Engineer: A tryptophan on a helix near the C-terminus marks this site on the ribosomal silencing factor RsfS from Verrucomicrobiota.

The target sequence is: MSTKTKAELKGEELLAICCKTLDDAKAENIVALDVRGVSSITNYLVLASALAEPHLRALRRDLDKALKDHKVKILGVDEGDFSGWAVVDAFDVMIHLFSPETRDTYKLEALWKDGVSVDVEKLLGA

The starting minibinder, 63 residues long, is: SEAEERRRSELYSLEVADIGMRQGFLDESHKEEVRRIFEEEPDARKAMLKALIMLMSEYVKNQ

The predicted pose of the binder on its target:
């Protein structure tokens, strides 16, 4: 079902929804990167930490629901995370969620050092 | 869909390999392991996570 004449949610608007959802759900250390020109699979990355494994699963569910409520396409719907690491792929935005131990072990930000930091506080309207 | 999953998986594989080469994490043997991971794991996101874990493990070792 399509909504009347509305464009698909993309770019910074989609990024803001993802960050807002995570912030509302009390995710920690939310980092957003503009990876246009660096990545061939997405335009923005979001990295966030959960407080514990149950919280990680809750963050993933909250994101899935928010994205589906906004009719945003995501790749797949159900899969377990692996070792405290989950991915939500909304194509234009990709979200990586970590347990605290996993974030420290795998410093994912290092893989995309060439990405441009996005001001998350501004996206959230602060 | 299965076709969309496969297409996305191929893009992920290329992205992981590109990241590894650009950052100096990957040599030819690890490049082949990335291919094997994506061949053996039908879930694209799980394949990507496995490959990224392999890359980051090598990054730590090569500090």
């Amino acid at each position: 079902m399509s909504t009347k004449t509305k464009a698909e949610l993309k770019g910074e608007e989609l990024l803001a929804i993802c960050c807002k959802t995570l912030d509302d759900a009390k995710a920690e250390n939310i980092v957003a990167l503009d990876v246009r020109g660096v990545s061939s699979i997405t335009n923005y990355l979001v990295l966030a930490s959960a407080l514990a494994e149950p919280h990680l699963r809750a963050l993933r569910r909250d994101l899935d629901k928010a994205l589906k409520d906004h009719k945003v396409k995501i790749l797949g719907v159900d899969e377990g995370d692996f070792s405290g690491w989950a991915v939500v792929d909304a194509f234009d935005v990709m979200i990586h969620l970590f347990s605290p131990e996993t974030r420290d072990t795998y410093k994912l930000e290092a893989l995309w050092k060439d990405g441009v930091s996005v001001d998350v506080e501004k996206l959230l309207g602060a | 869909s299965e076709a969309e999953e496969r297409r996305r998986s191929e893009l992920y594989s290329l992205e992981v390999a590109d990241i590894g080469m650009r950052q100096g994490f990957l040599d030819e043997s690890h490049k082949e392991e990335v291919r094997r991971i994506f061949e053996e794991e039908p879930d694209a996101r799980k394949a990507m996570l496995k490959a990224l874990i392999m890359l980051m493990s090598e990054y730590v070792k090569n500090q």

How do they meet?

Analyst: All structures and outcomes here are computed predictions, untested by experiment. The binder's first helix lays R8, Y12 and E15 against target I41, with I19 on that tryptophan, target W112. Its third helix covers target F82, W85 and V87.

Engineer: True or false: the binder substitution V16F strengthens binding.

Analyst: True, predicted binding improves greatly. V16 has no stable contact, whereas F16 reaches target L108, L111 and W112. The larger ring probably fills a hydrophobic space that valine cannot span. Binder Y12 also moves its hydrogen bond from target D89 to H96. This variant becomes the parent, the design that new substitutions are made on and compared with.

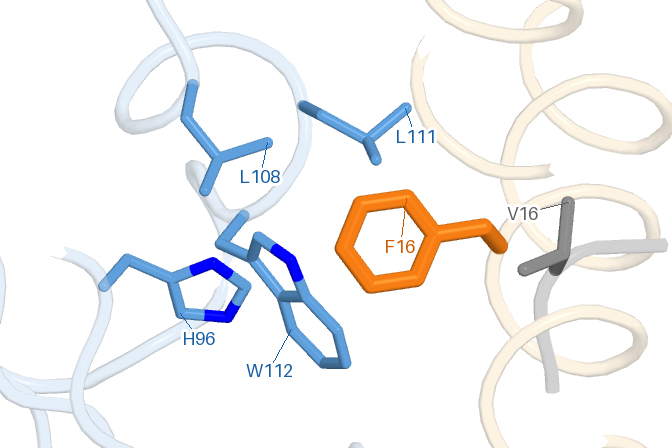
V16F, with the old side chain gray, the new one orange, and target H96, L108, L111 and W112 blue. These views use one predicted model apiece and draw its polar contacts as dashes; the description keeps to bonds found in a majority of the models.

Engineer: How does I19T with G20N and Q23M compare with the parent in affinity?

Analyst: It is predicted to fall far short, with no reliable placement on the target. In the parent, I19 rests on target L111 and W112, G20 grazes L111, and Q23 hydrogen-bonds to that leucine's backbone. Lost packing, crowding or the missing bond could each contribute.

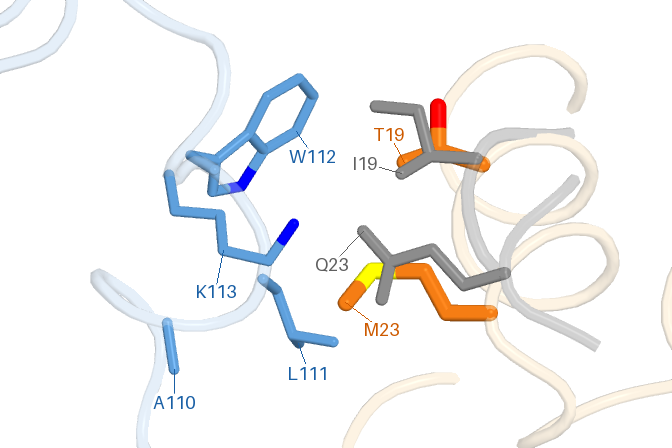
Q23M and I19T beside target A110, L111, W112 and K113.

Engineer: Is the interaction likely to be reinforced by F16V, K50I and I53F?

Analyst: No, likely severely undermined. Binder position 50 still touches target F82, and F53 adds target S83 and Y106, but V16 gives up all the ring's contacts. That loss is the plausible cause, though this round does not isolate it.

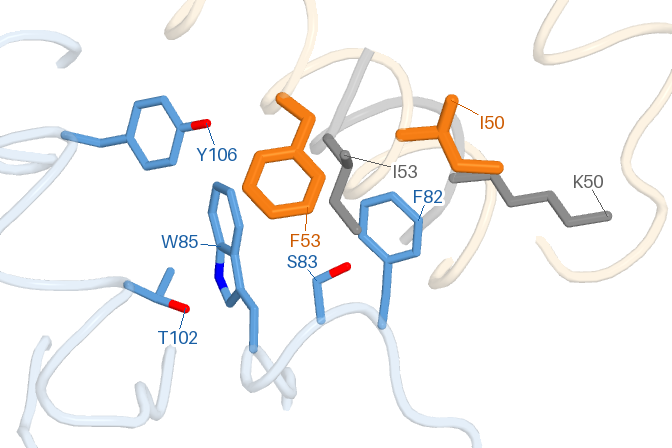
I53F and K50I with target F82, S83, W85 and Y106.

Engineer: Would R45M hurt how this binder sticks?

Analyst: Yes, it's predicted to hurt. R45, on the third helix, lies against target G76, V77 and D78; methionine trades V77 for V87. Removing a positive charge beside acidic D78 may be the cost.

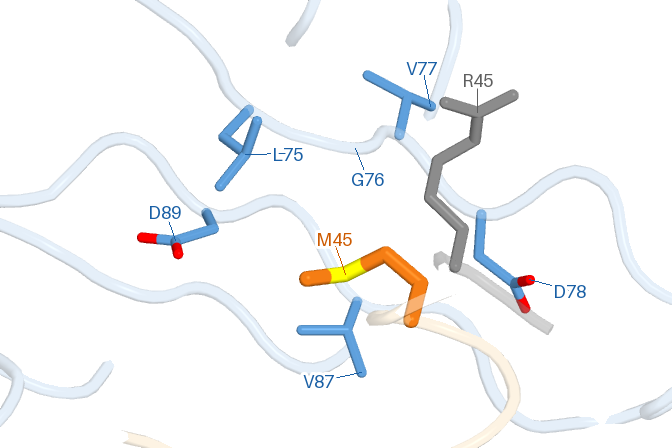
R45M near target G76, V77, D78 and V87.

Engineer: True or false: F16L, L52A and S57P together strengthen binding.

Analyst: False; modelled binding gets much weaker. L16 misses target L108, A52 offers target W85 less surface, and P57 loses serine's faint touch on target Y106. Proline may also distort the third helix, so the blame cannot be assigned.

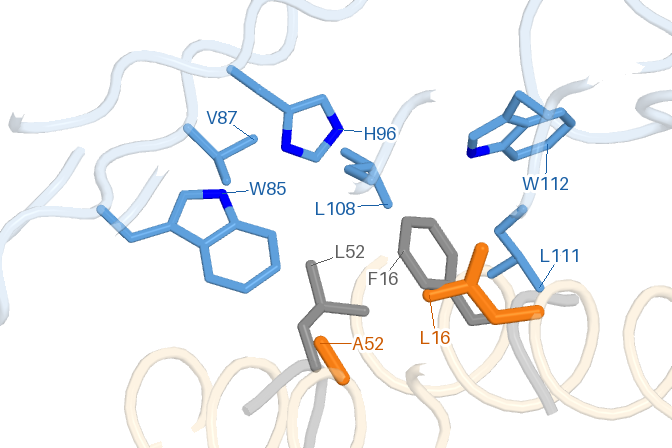
F16L and L52A with target W85, L108, L111 and W112.

Engineer: How does a variant with F25Q, R45M and K46R compare with the parent?

Analyst: It outperforms the parent in predicted affinity, and all three substitutions carry forward. R46 makes a salt bridge to target D81, where lysine had no lasting partner. In the binder's loop, Q25 lets go of target L111, while binder Y59 gains contact with target A110 and L111. M45 stays on target G76 and V77. Since R45M alone is unfavorable, the gain presumably involves one or both of the others.

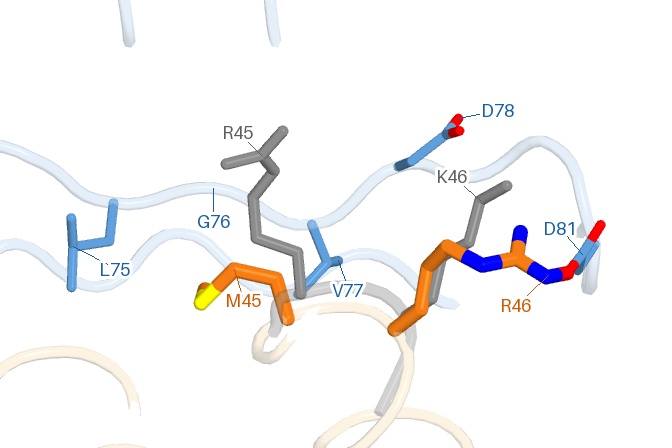
R45M and K46R alongside target G76, V77, D78 and D81.

Engineer: Is this new parent's interaction likely to be reinforced by F16L alone?

Analyst: No, likely badly undermined. Leucine keeps target W112 but loses L108 and L111. Being hydrophobic seems insufficient here without the ring's reach and broad face.

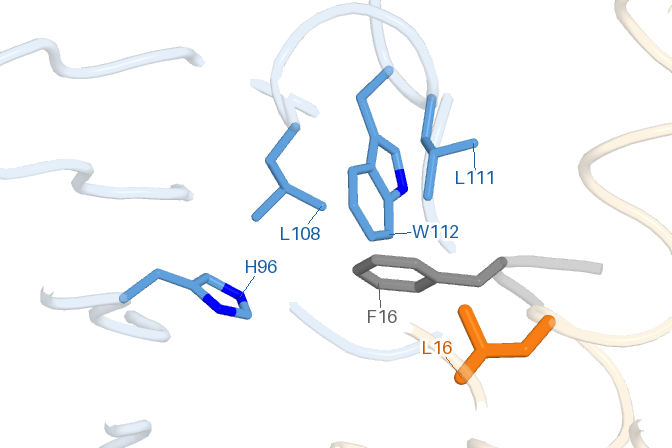
F16L facing target L108, L111 and W112.

Engineer: Would E15R, I19K and I53L hurt binding?

Analyst: Yes, they're predicted to hurt greatly, and no dependable complex emerges. The parent's E15 hydrogen-bonds to target S39 and S40, which probably suit an acceptor better than arginine. K19 would bring charge to target L111 and W112, and L53 would reshape the contact with target F82 and W85.

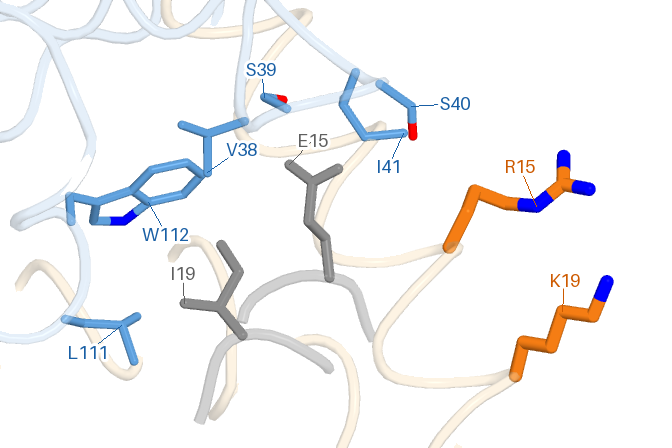
E15R and I19K laid onto the parent's pose, with target S39, S40, L111 and W112.

Engineer: True or false: F16M, L49S and V60A strengthen binding.

Analyst: False; computed binding is far weaker. M16 finds no consistent partner, S49 exchanges packing against target W85 for a hydrogen bond to D78, and A60 leaves target Y106 and K107. The added polar contacts apparently cannot repay so much lost packing.

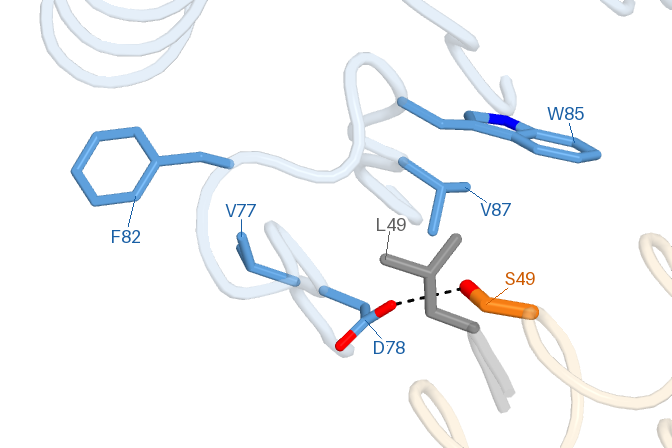
L49S among target D78, F82, W85 and V87.

Engineer: Where does a variant with Y12R, I19E and L49F stand against the parent?

Analyst: Far below it in predicted affinity, with its position unresolved. Charges replace Y12, which sits on target I41, M94 and H96, and I19, which covers target L111 and W112. Burying them could be costly, and F49 might crowd target W85.

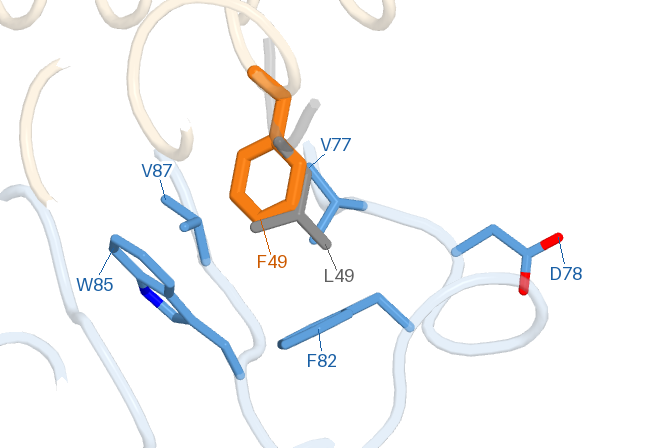
L49F laid onto the parent's pose, with target F82, W85 and V87.

Engineer: Are E5Q, Y12F and F16Y likely to reinforce the interaction?

Analyst: No, they likely undermine it. Q5 swaps a salt bridge with target K73 for a hydrogen bond to the L75 backbone. F12 loses target H96, while Y16 keeps the ring's packing and hydrogen-bonds to target H96 and W112. Retaining both rings may explain why the setback is moderate.

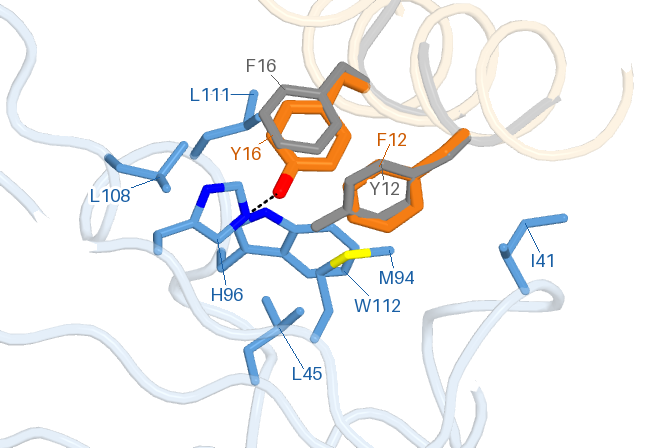
Y12F and F16Y with target I41, M94, H96 and W112.

Engineer: Would R8L, I19M and V60I hurt the binder's grip?

Analyst: Yes, the expected loss is large. R8 forms a salt bridge with target D89 and hydrogen bonds to the backbones of I41 and F91; leucine merely touches F91. M19 adds target V38, and I60 trades target K107 for T105. The lost arginine network is the likeliest cause, though it is not isolated.

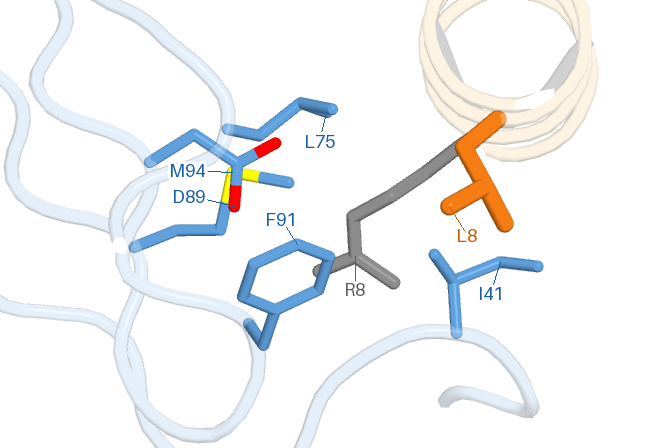
R8L beside target I41, D89 and F91.

Engineer: True or false: Y12H strengthens binding.

Analyst: False; predicted binding weakens sharply, leaving no trustworthy pose to inspect. Histidine is smaller and more polar, so it may be unable to cover target I41 and M94 while reaching H96 as tyrosine does.

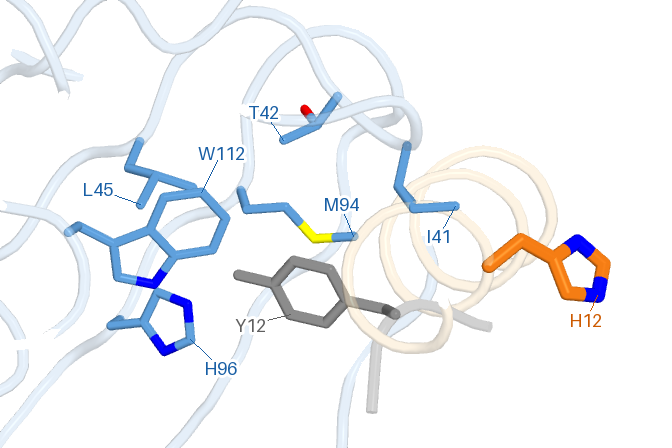
Y12H laid onto the parent's pose, with target I41, M94 and H96.

Engineer: How does F16V by itself compare with the parent?

Analyst: It falls far short in modelled affinity. Valine loses target L108, L111 and W112, and binder Y12 leaves target M94 and H96 to bond with D89. This suggests that F16 also helps position its neighbor one helical turn away.

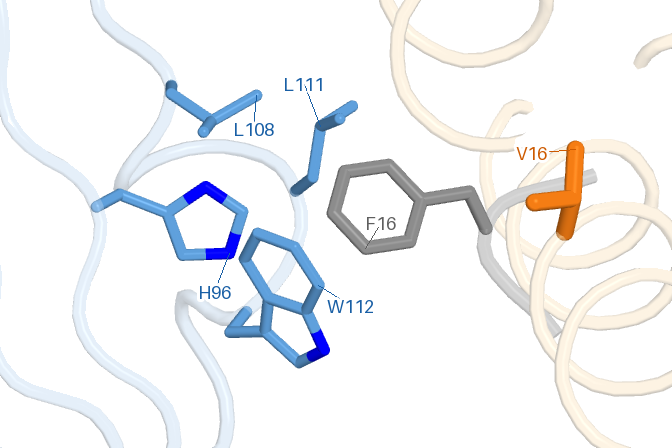
F16V with target H96, L108, L111 and W112.

Engineer: Is the interaction likely to be reinforced by E15D, Q23D and Y59F?

Analyst: No, likely heavily undermined, and the docking becomes uncertain. The shorter D15 may not reach target S39 and S40. Q23 and Y59 hydrogen-bond to the target backbone at L111, Y59 also at A110, and neither replacement side chain normally donates such bonds.

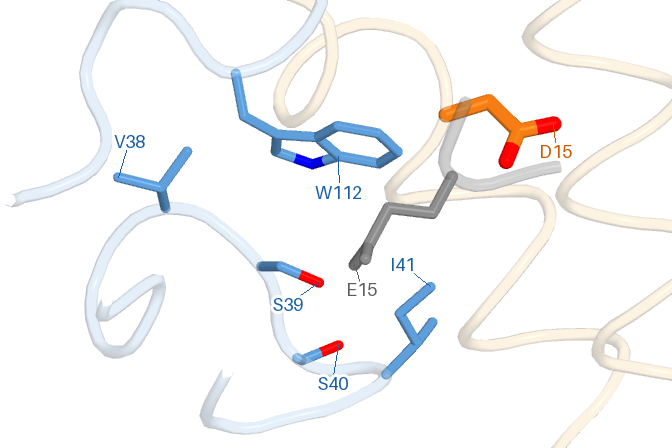
E15D near target S39, S40, I41 and W112.

Engineer: Would L52A alone hurt how it sticks?

Analyst: Yes, it's predicted to hurt a great deal. L52 leans on target W85, and alanine makes no persistent contact here, probably leaving a gap beside that ring. Binder E15 also loses touch with target W112.

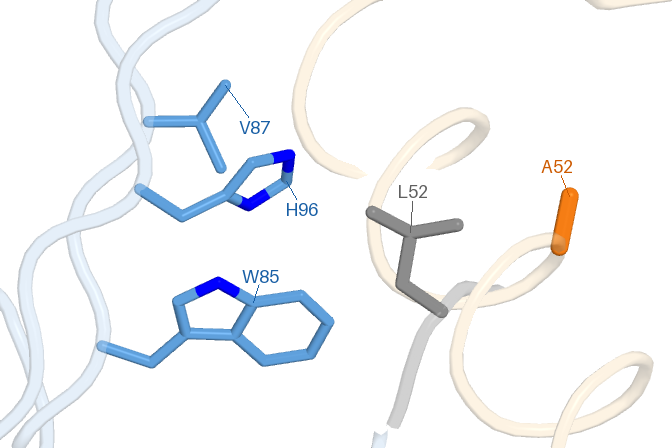
L52A with target W85, V87 and H96.

Engineer: True or false: E15Q strengthens binding.

Analyst: False; binding is predicted to get much weaker. Glutamine keeps the hydrogen bonds to target S40 but loses the one to S39 and the contact with W112. The binder shifts, and its Y12 parts from target H96. With size nearly unchanged, the carboxylate itself appears to matter.

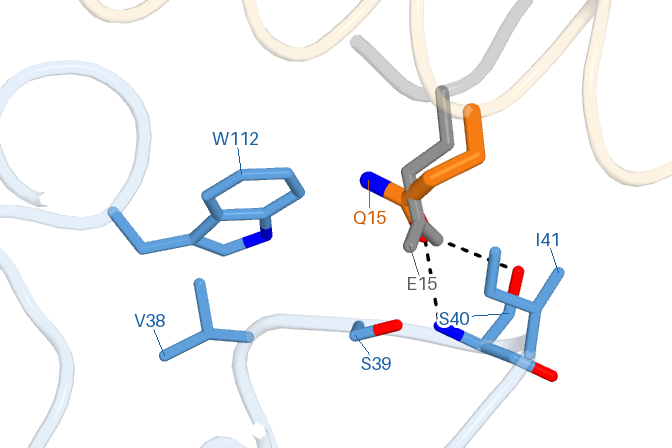
E15Q beside target S39, S40, I41 and W112.

Engineer: Which design is best overall?

Analyst: The one carrying V16F, F25Q, R45M and K46R. It is predicted to bind far better than the start, with a confidently modelled interface.

Its sequence is: SEAEERRRSELYSLEFADIGMRQGQLDESHKEEVRRIFEEEPDAMRAMLKALIMLMSEYVKNQ

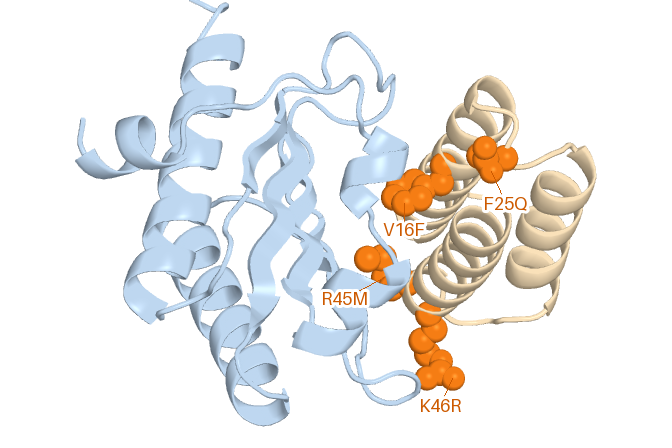
The final complex, with the target pale blue, the binder pale orange, and side chains that differ from the start as orange spheres.

Engineer: What does this target want from a binder?

Analyst: The predictions favor phenylalanine at binder position 16, against target L108, L111 and W112. They also favor tyrosine at 12, spanning target I41, M94 and H96; glutamate at 15, bonding to target S39 and S40; and leucine's bulk at 52, against target W85. Single substitutions support each of these.

Less certainly, because the evidence comes from combined substitutions, they favor arginines at binder positions 8 and 46 for target D89 and D81, a hydrophobic side chain at 19, and hydrogen-bond donors at 23 and 59 for the target backbone around L111.

They argue against shrinking binder F16 or L52, altering the charge of E15, or putting charges at 12 and 19. Even conservative substitutions such as F16L and E15Q carry large predicted costs at this site.